# Side-chain substitutions in a minibinder for a Rhizobium LysR family regulator

The starting design is a 94-residue minibinder modelled against a DNA-binding LysR family transcriptional regulator from Rhizobium, or possibly one domain of it.

Target sequence: MADSSLKARRLGDLRAVVFGSPAYFATYGRPEHPDDLIRHQCVLRHAEGSGETWTFRIGGRRKAVRVHGRFGSDSAAATHAAVASGLGIGLTPLWQIRSLVDEGTVEVVLEDFEDSKIPIYAVWPSGKIPLAKTRLFVNELAARLKRERL

Starting binder: DENTYDLYIFQGSSSELEDLEEGEEYEVDGLLDYLRERAVSSEELDEIIRRYFEASDEDRERLLEELIDLIMRFLRENADRPVAIRMRYRNELR

A model of the two together, with the target as the first chain:
């Protein structure tokens, strides 16, 4: 049997940012262009392997940049701690590190080249459910998410 | 006497969902098995949802804040996994 149809709605987007510590940047410089990342230690979002691909927007076009580093983890918290400790440059949803940015523990870089918006979706059954209640809840969720400094 | 269904919240790209305009509802196929297999849930989330729908106006905003914080925590801790929200309703007529 085919899967049941679902309804989906995009609620908004999370901003993904490149970030590093002031101490790291003082020692190794700040990248001014995504291509500069090849000369930096990048903290990887995966425990396996020595590299991963980060995507940027350059001149209106999407460009994939292969980054490398000595440290990686499947734990977002571990990668944030590694970046904050000066081990390299990371990529993460801004909302996860907002406090670190506000405190000056890390700094966002390459802002003009950001491509990585992480969409947030709500998905629910098309079938016989209380659609009015569901839509009211999804609307409340969407409105609240827009008040987040994502 | 109560019926349930899951509402899924998740972050990330999906070919079935790519290029959707914000705010619009779409029909999508082919995601249900993926969502059921991958989703995370908790009794804490289920309890906050229940309280939110039963709440007075005084409590609704606070419970929504708690709900959002919990959903975002699950998304942060489980990167590529949907969060399942168990919705409840009574079927008054069959």
């Amino acid at each position: 049997m085919a899967d049941s149809s679902l309804k989906a709605r995009r609620l908004g987007d999370l901003r993904a940012v490149v970030f590093g510590s002031p101490a790291y940047f003082a020692t190794y410089g700040r990248p001014e262009h995504p291509d500069d990342l090849i000369r930096h230690q990048c903290v990887l979002r995966h425990a396996e392997g020595s590299g991963e691909t980060w995507t940027f927007r350059i001149g209106g076009r999407r460009k994939a940049v292969r980054v490398h580093g000595r440290f990686g983890s499947d734990s977002a918290a571990a990668t944030h701690a590694a970046v904050a400790s000066g081990l390299g440059i990371g990529l993460t949803p801004l909302w996860q590190i907002r406090s670190l940015v506000d405190e000056g523990t890390v700094e966002v870089v390459l802002e003009d080249f950001e491509d990585s918006k992480i969409p947030i979706y709500a998905v629910w059954p098309s079938g016989k459910i209380p659609l009015a209640k569901t839509r009211l809840f999804v609307n409340e969720l969407a409105a609240r998410l827009k008040r987040e400094r994502l | 006497d109560e019926n349930t269904y899951d509402l899924y919240i998740f972050q990330g790209s999906s070919s079935e969902l790519e290029d959707l305009e914000e705010g619009e509802e779409y029909e999508v196929d082919g995601l249900l098995d993926y969502l059921r297999e991958r989703a995370v849930s908790s009794e804490e989330l289920d309890e906050i949802i229940r309280r939110y729908f039963e709440a007075s106006d005084e409590d609704r905003e606070r419970l929504l804040e708690e709900l959002i914080d919990l959903i975002m925590r699950f998304l942060r801790e489980n990167a590529d996994r949907p969060v399942a929200i168990r919705m409840r309703y009574r079927n008054e007529l069959r």

The binder's first strand forms backbone hydrogen bonds with the target between P119 and V123, and its second does so between L6 and R10. Binder L7 and I9, together with side chains from the second and third helices, cover a hydrophobic target patch around F137 and L141. Farther along the third helix, binder M72 and R76 reach target W95.

All structures and changes in binding come from a computational model that evaluates predicted interfaces, and none is measured. Each round alters the best design so far, called the reference, and substitutions always name binder residues.

## 1. Positions 22 and 72

E22->L + M72->W is predicted to be harmless, with no clear gain. In the binder loop, leucine gives up a salt bridge to target K146 but also removes a negative charge near target D13. On the third helix, tryptophan keeps methionine's contacts with target W95 and L145 and adds L141 and R144. Gains and losses may cancel, and the reference stays.

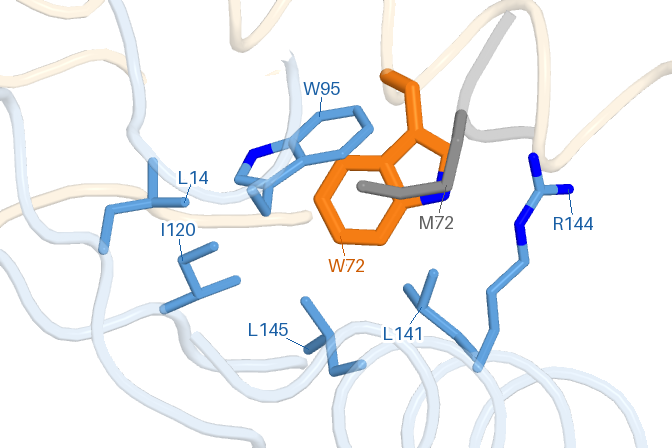
M72->W beside target W95, L141, R144 and L145, with the old side chain gray, the new one orange and target residues blue. These views use one predicted model apiece and draw its polar contacts as dashes; some don't hold up in repeat predictions, and the text doesn't count them.

## 2. Positions 10 and 22

F10->P + E22->D is predicted to be very harmful and is discarded. The pose shifts, and position 10 loses its backbone hydrogen bond to target Y121 and its packing against Y121 and V123. Proline lacks an amide hydrogen and fits strands poorly, making it the likelier cause. However, the shorter D22 also loses the bridge to target K146.

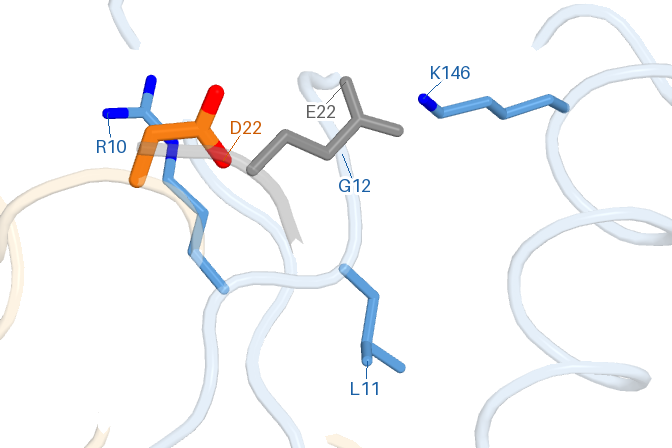
E22->D near target R10, L11, G12 and K146.

## 3. Positions 8 and 53

For Y8->I + F53->E, the predicted effect is neutral, so neither is kept. Isoleucine preserves the first strand's hydrogen bond to target V123, which involves only backbone atoms. On the second helix, glutamate exchanges phenylalanine's contact with target F137 for a salt bridge to K133.

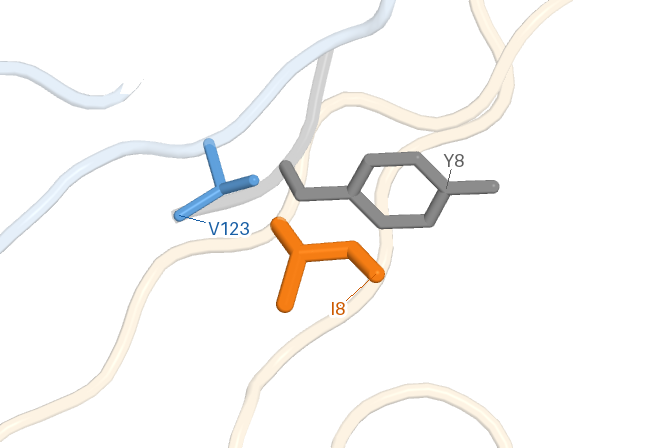
Y8->I next to target V123.

## 4. Position 22

E22->W is predicted to be harmless but no improvement, leaving the reference in place. The loop residue leaves target L11 and K146 to lie against A8 and R9. The second strand gains hydrogen bonds while binder L7 and I9 lose some packing, which suggests an even trade.

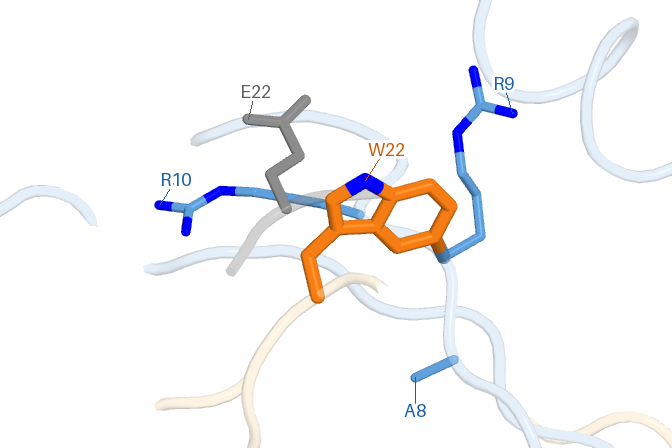
E22->W near target A8, R9 and R10, with the old binder laid onto the new pose.

## 5. Positions 10 and 18

The model predicts little difference from F10->M + E18->D, and the pair is not retained. Methionine keeps both the backbone bond to target Y121 and the packing against Y121 and V123, so an aromatic ring appears unnecessary here. Neither acid at loop position 18 makes lasting contact with the target.

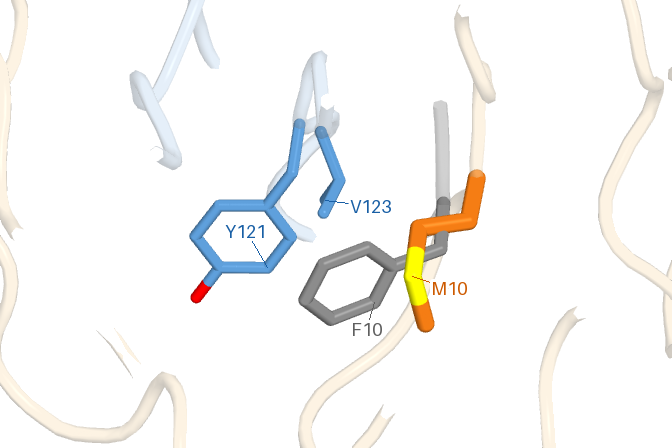
F10->M beside target Y121 and V123.

## 6. Position 33

D33->N is predicted to be harmless and of no benefit. This first-helix position has no stable contact with the target in either form, which probably explains why removing its charge matters little. The reference is unchanged.

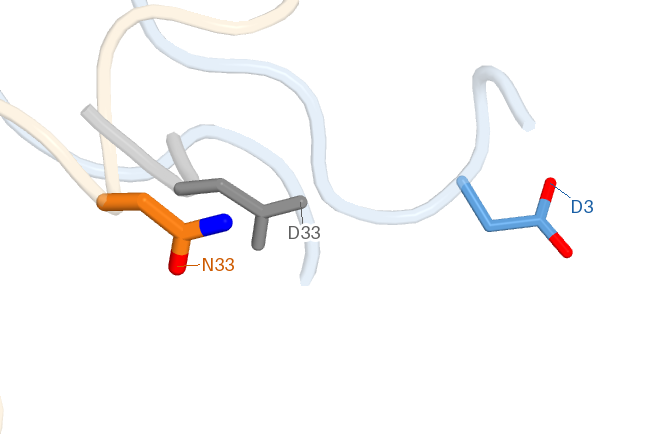
D33->N shown with target D3.

## 7. Positions 68 and 92

I68->M + E92->K is predicted to be helpful and becomes the reference. The flexible methionine retains isoleucine's contacts with target L141 and R144 and extends along that helix to F137 and E140. Position 92, near the binder's C-terminus, stays clear of the target, though its charge is reversed. Broader packing is a plausible explanation, but neither substitution is isolated.

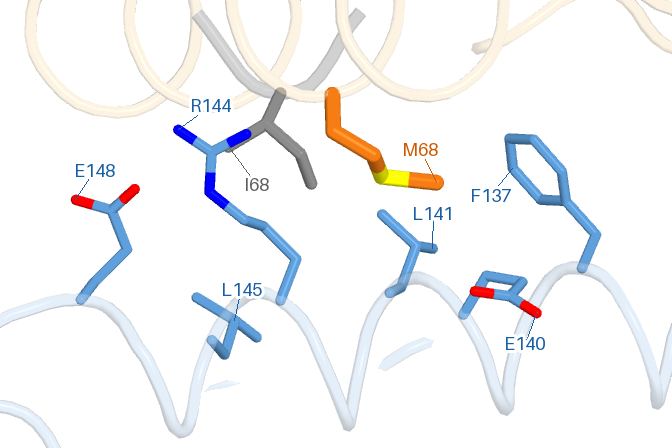
I68->M beside target F137, E140, L141 and R144.

## 8. Positions 76 and 89

With R76->I + Y89->F, the predicted effect is harmful, and the reference stands. In the reference, R76 lies against target W95 and forms a salt bridge with E148, whereas the short, uncharged isoleucine does neither. On the third strand, phenylalanine lacks the hydroxyl that bonds to the backbone of target K128, and it leaves P130 to merely graze I129. Either loss could matter.

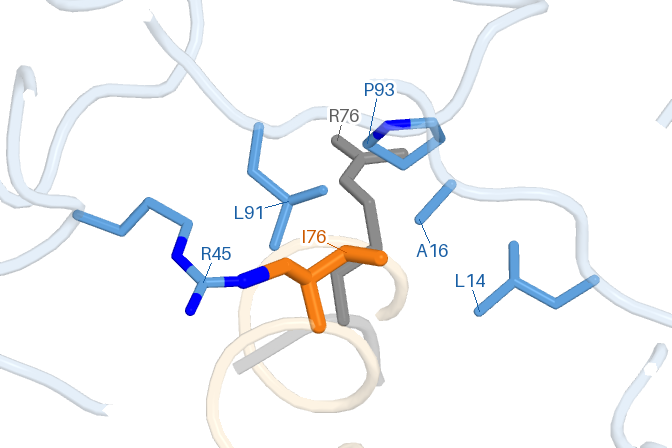
R76->I near target L14, R45 and P93, with the old binder laid onto the new pose.

## 9. Positions 9 and 28

I9->D + V28->F is predicted to be severely harmful and is rejected. The model cannot place this binder reliably, so its new contacts are unknown. Aspartate would put a charge where I9 meets the hydrophobic target residues I120 and L141. Phenylalanine might crowd the second strand where V28 sits against target L6 and A8.

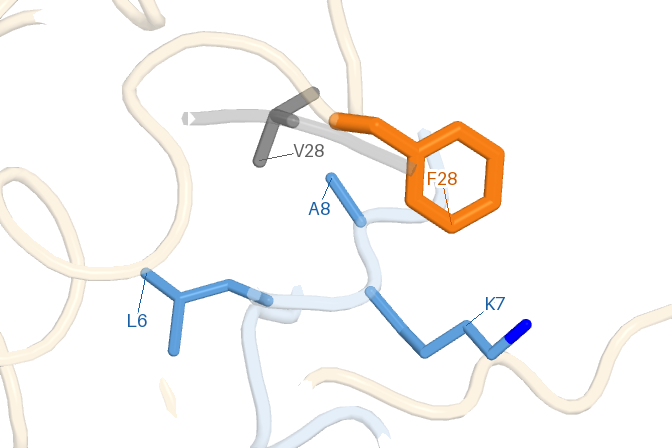
V28->F beside target L6, K7 and A8, with the variant laid onto the earlier design's pose.

## 10. Positions 7 and 76

L7->F + R76->M is predicted to be harmful, so both are dropped. Phenylalanine keeps leucine's contacts with target W124, F137 and V138 and adds A122, T134 and L141. Methionine touches target Q96 but loses arginine's W95 packing and E148 bridge, while binder M68 loses F137 and E140. Wider contact at position 7 does not secure a gain, although its own effect cannot be separated.

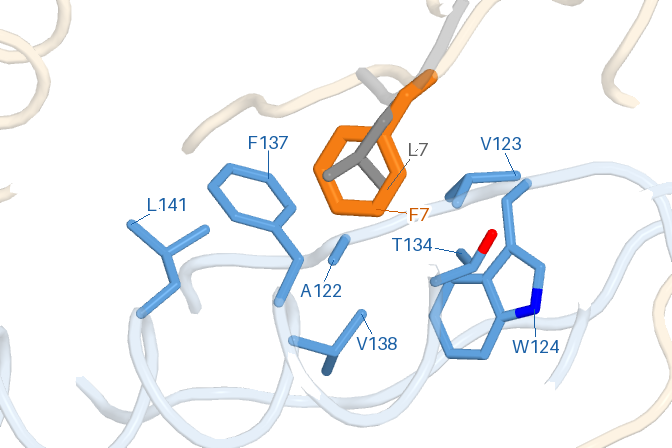
L7->F among target A122, W124, T134, F137, V138 and L141.

## 11. Position 65

Although conservative, E65->D is predicted to be harmful and is not kept. From the third helix, glutamate forms salt bridges with target R144 and R147, while aspartate, one methylene shorter, reaches only R144. Reduced reach may contribute, as may the accompanying loss of binder Y5's hold on target P125 and T134.

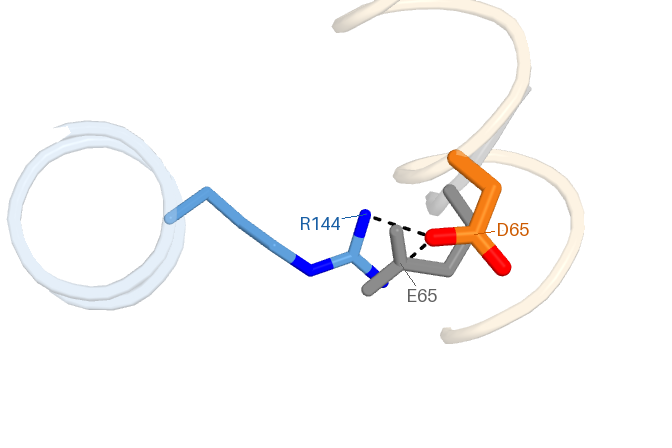
E65->D near target R144, with the old binder laid onto the new pose.

## 12. Position 53

F53->E alone is predicted to be helpful and enters the reference. Phenylalanine here only rests against target K133, whereas glutamate forms a salt bridge with it, a better chemical match for lysine. Binder I9 also gains target A122 and F137. The neutral result in round 3 may reflect the accompanying Y8->I or the earlier background, in which F53 also touched target F137.

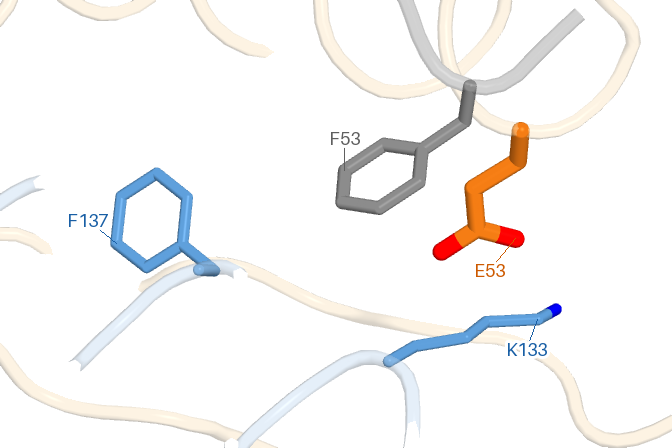
F53->E beside target K133 and F137.

## 13. Positions 7 and 9

Predicted binding hardly moves with L7->Y + I9->M, and the reference is retained. Tyrosine stays against target W124 and F137 and hydrogen-bonds to T134, while binder Y5 loses its bond to that threonine. Methionine keeps target A122 and L141 and exchanges F137 for L11. These strand positions seem to accept other large, mostly nonpolar side chains.

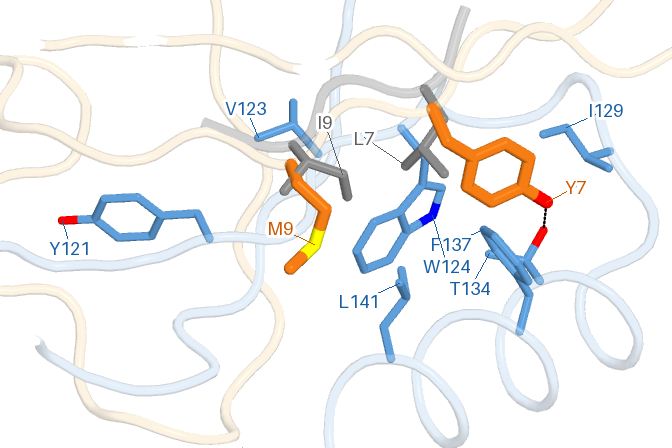
L7->Y + I9->M near target W124, I129, T134, F137 and L141.

## 14. Position 76

On its own, R76->M is predicted to be harmful, and arginine stays. In this reference R76 lies against target W95 and Q96, with a backbone hydrogen bond to Q96. Methionine makes no lasting contact, and the salt bridge between binder D80 and target R45 disappears. Arginine probably anchors this end of the third helix, and its removal could also account for rounds 8 and 10.

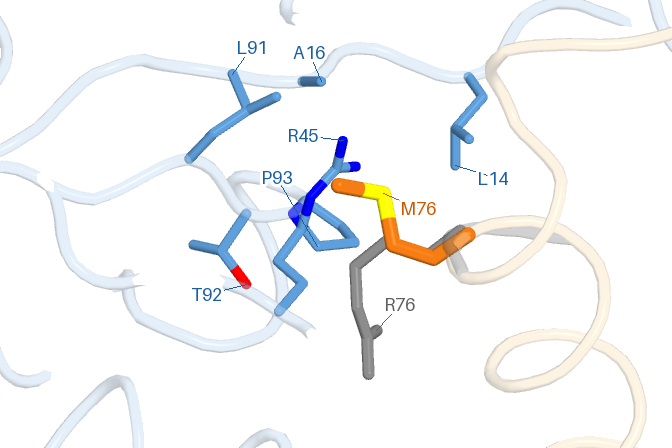
R76->M near target L14, R45 and P93, with the old binder laid onto the new pose.

## 15. Positions 27 and 68

E27->D + M68->I is predicted to be harmless without being helpful, so it is set aside. The shorter acid on the second strand loses contact with target K7 and S126. Isoleucine covers target F137, E140 and L141, as methionine does, and adds R144. The two effects may be small or may offset each other.

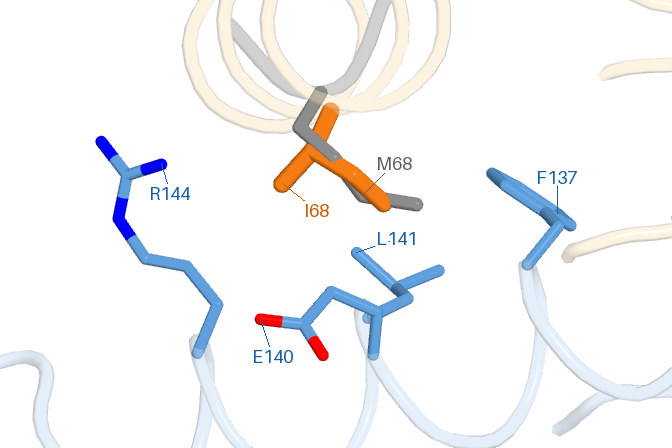
M68->I beside target F137, E140, L141 and R144.

## 16. Positions 7 and 75

The prediction for L7->A + L75->A is strongly harmful, and both leucines remain. Alanine at position 7 keeps only target W124, losing T134, F137 and V138. At position 75, on the third helix, it no longer reaches target W95. Both truncations presumably leave hydrophobic surface poorly covered, but their shares of the loss are unknown.

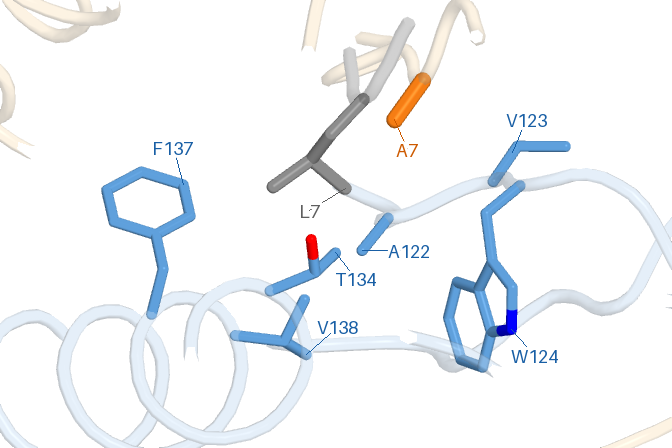
L7->A near target W124, T134, F137 and V138.

## 17. Positions 26 and 68

Y26->R + M68->I is predicted to be helpful and is adopted. Arginine keeps the second strand's backbone bond to target A8 without adding a side-chain contact. Isoleucine again adds target R144, and binder L20 gains packing against target A8, R9 and R10. Comparison with round 15 hints at a role for R26, but it is never tested alone and its own contacts do not explain the gain.

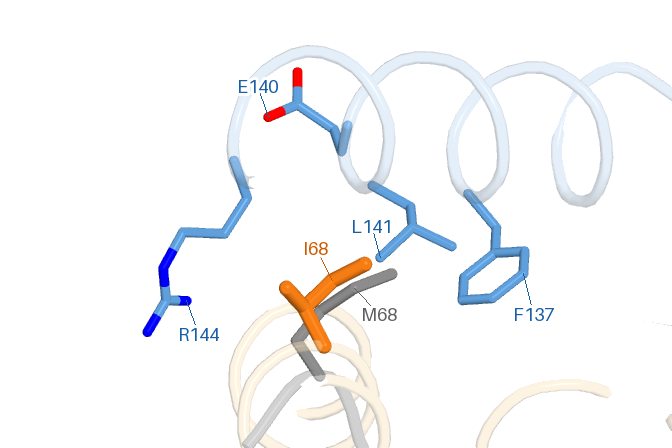
M68->I against target F137, E140, L141 and R144.

## The resulting design and what the target favors

The best design overall is that of round 17, predicted to bind far better than the start through a confidently modelled interface. It carries Y26->R + F53->E + E92->K, with position 68 back to isoleucine.

Final binder: DENTYDLYIFQGSSSELEDLEEGEEREVDGLLDYLRERAVSSEELDEIIRRYEEASDEDRERLLEELIDLIMRFLRENADRPVAIRMRYRNKLR

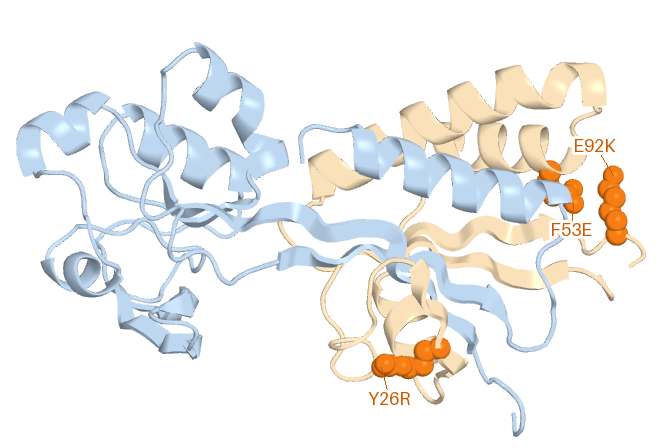
The whole final complex, with the target pale blue, the binder pale orange and side chains that differ from the start as orange spheres.

The predictions favor a binder that pairs with both target strands, through positions 8, 10 and 12 on one side and 23, 24, 26 and 28 on the other. Side chains can vary at positions 8, 10 and 26 while this pairing survives. The target patch around F137 and L141 suits substantial hydrophobic residues: leucine at binder position 7, isoleucine at 9, and isoleucine or methionine at 68. Binder M72 and L75 extend this cover to target W95.

Among charged positions, single substitutions support arginine at 76 near target W95 and Q96, glutamate at 53 near target K133, and glutamate over aspartate at 65. The salt bridges of those glutamates are absent from the final model, so the preferences are better supported than that explanation. Positions 22 and 33 appear more permissive.

The predictions argue against replacing R76 with a nonpolar residue or shortening E65. They also caution against proline at 10, a charge at 9, a bulky ring at 28 and alanine at 7 or 75, although each of these is seen only as part of a harmful pair.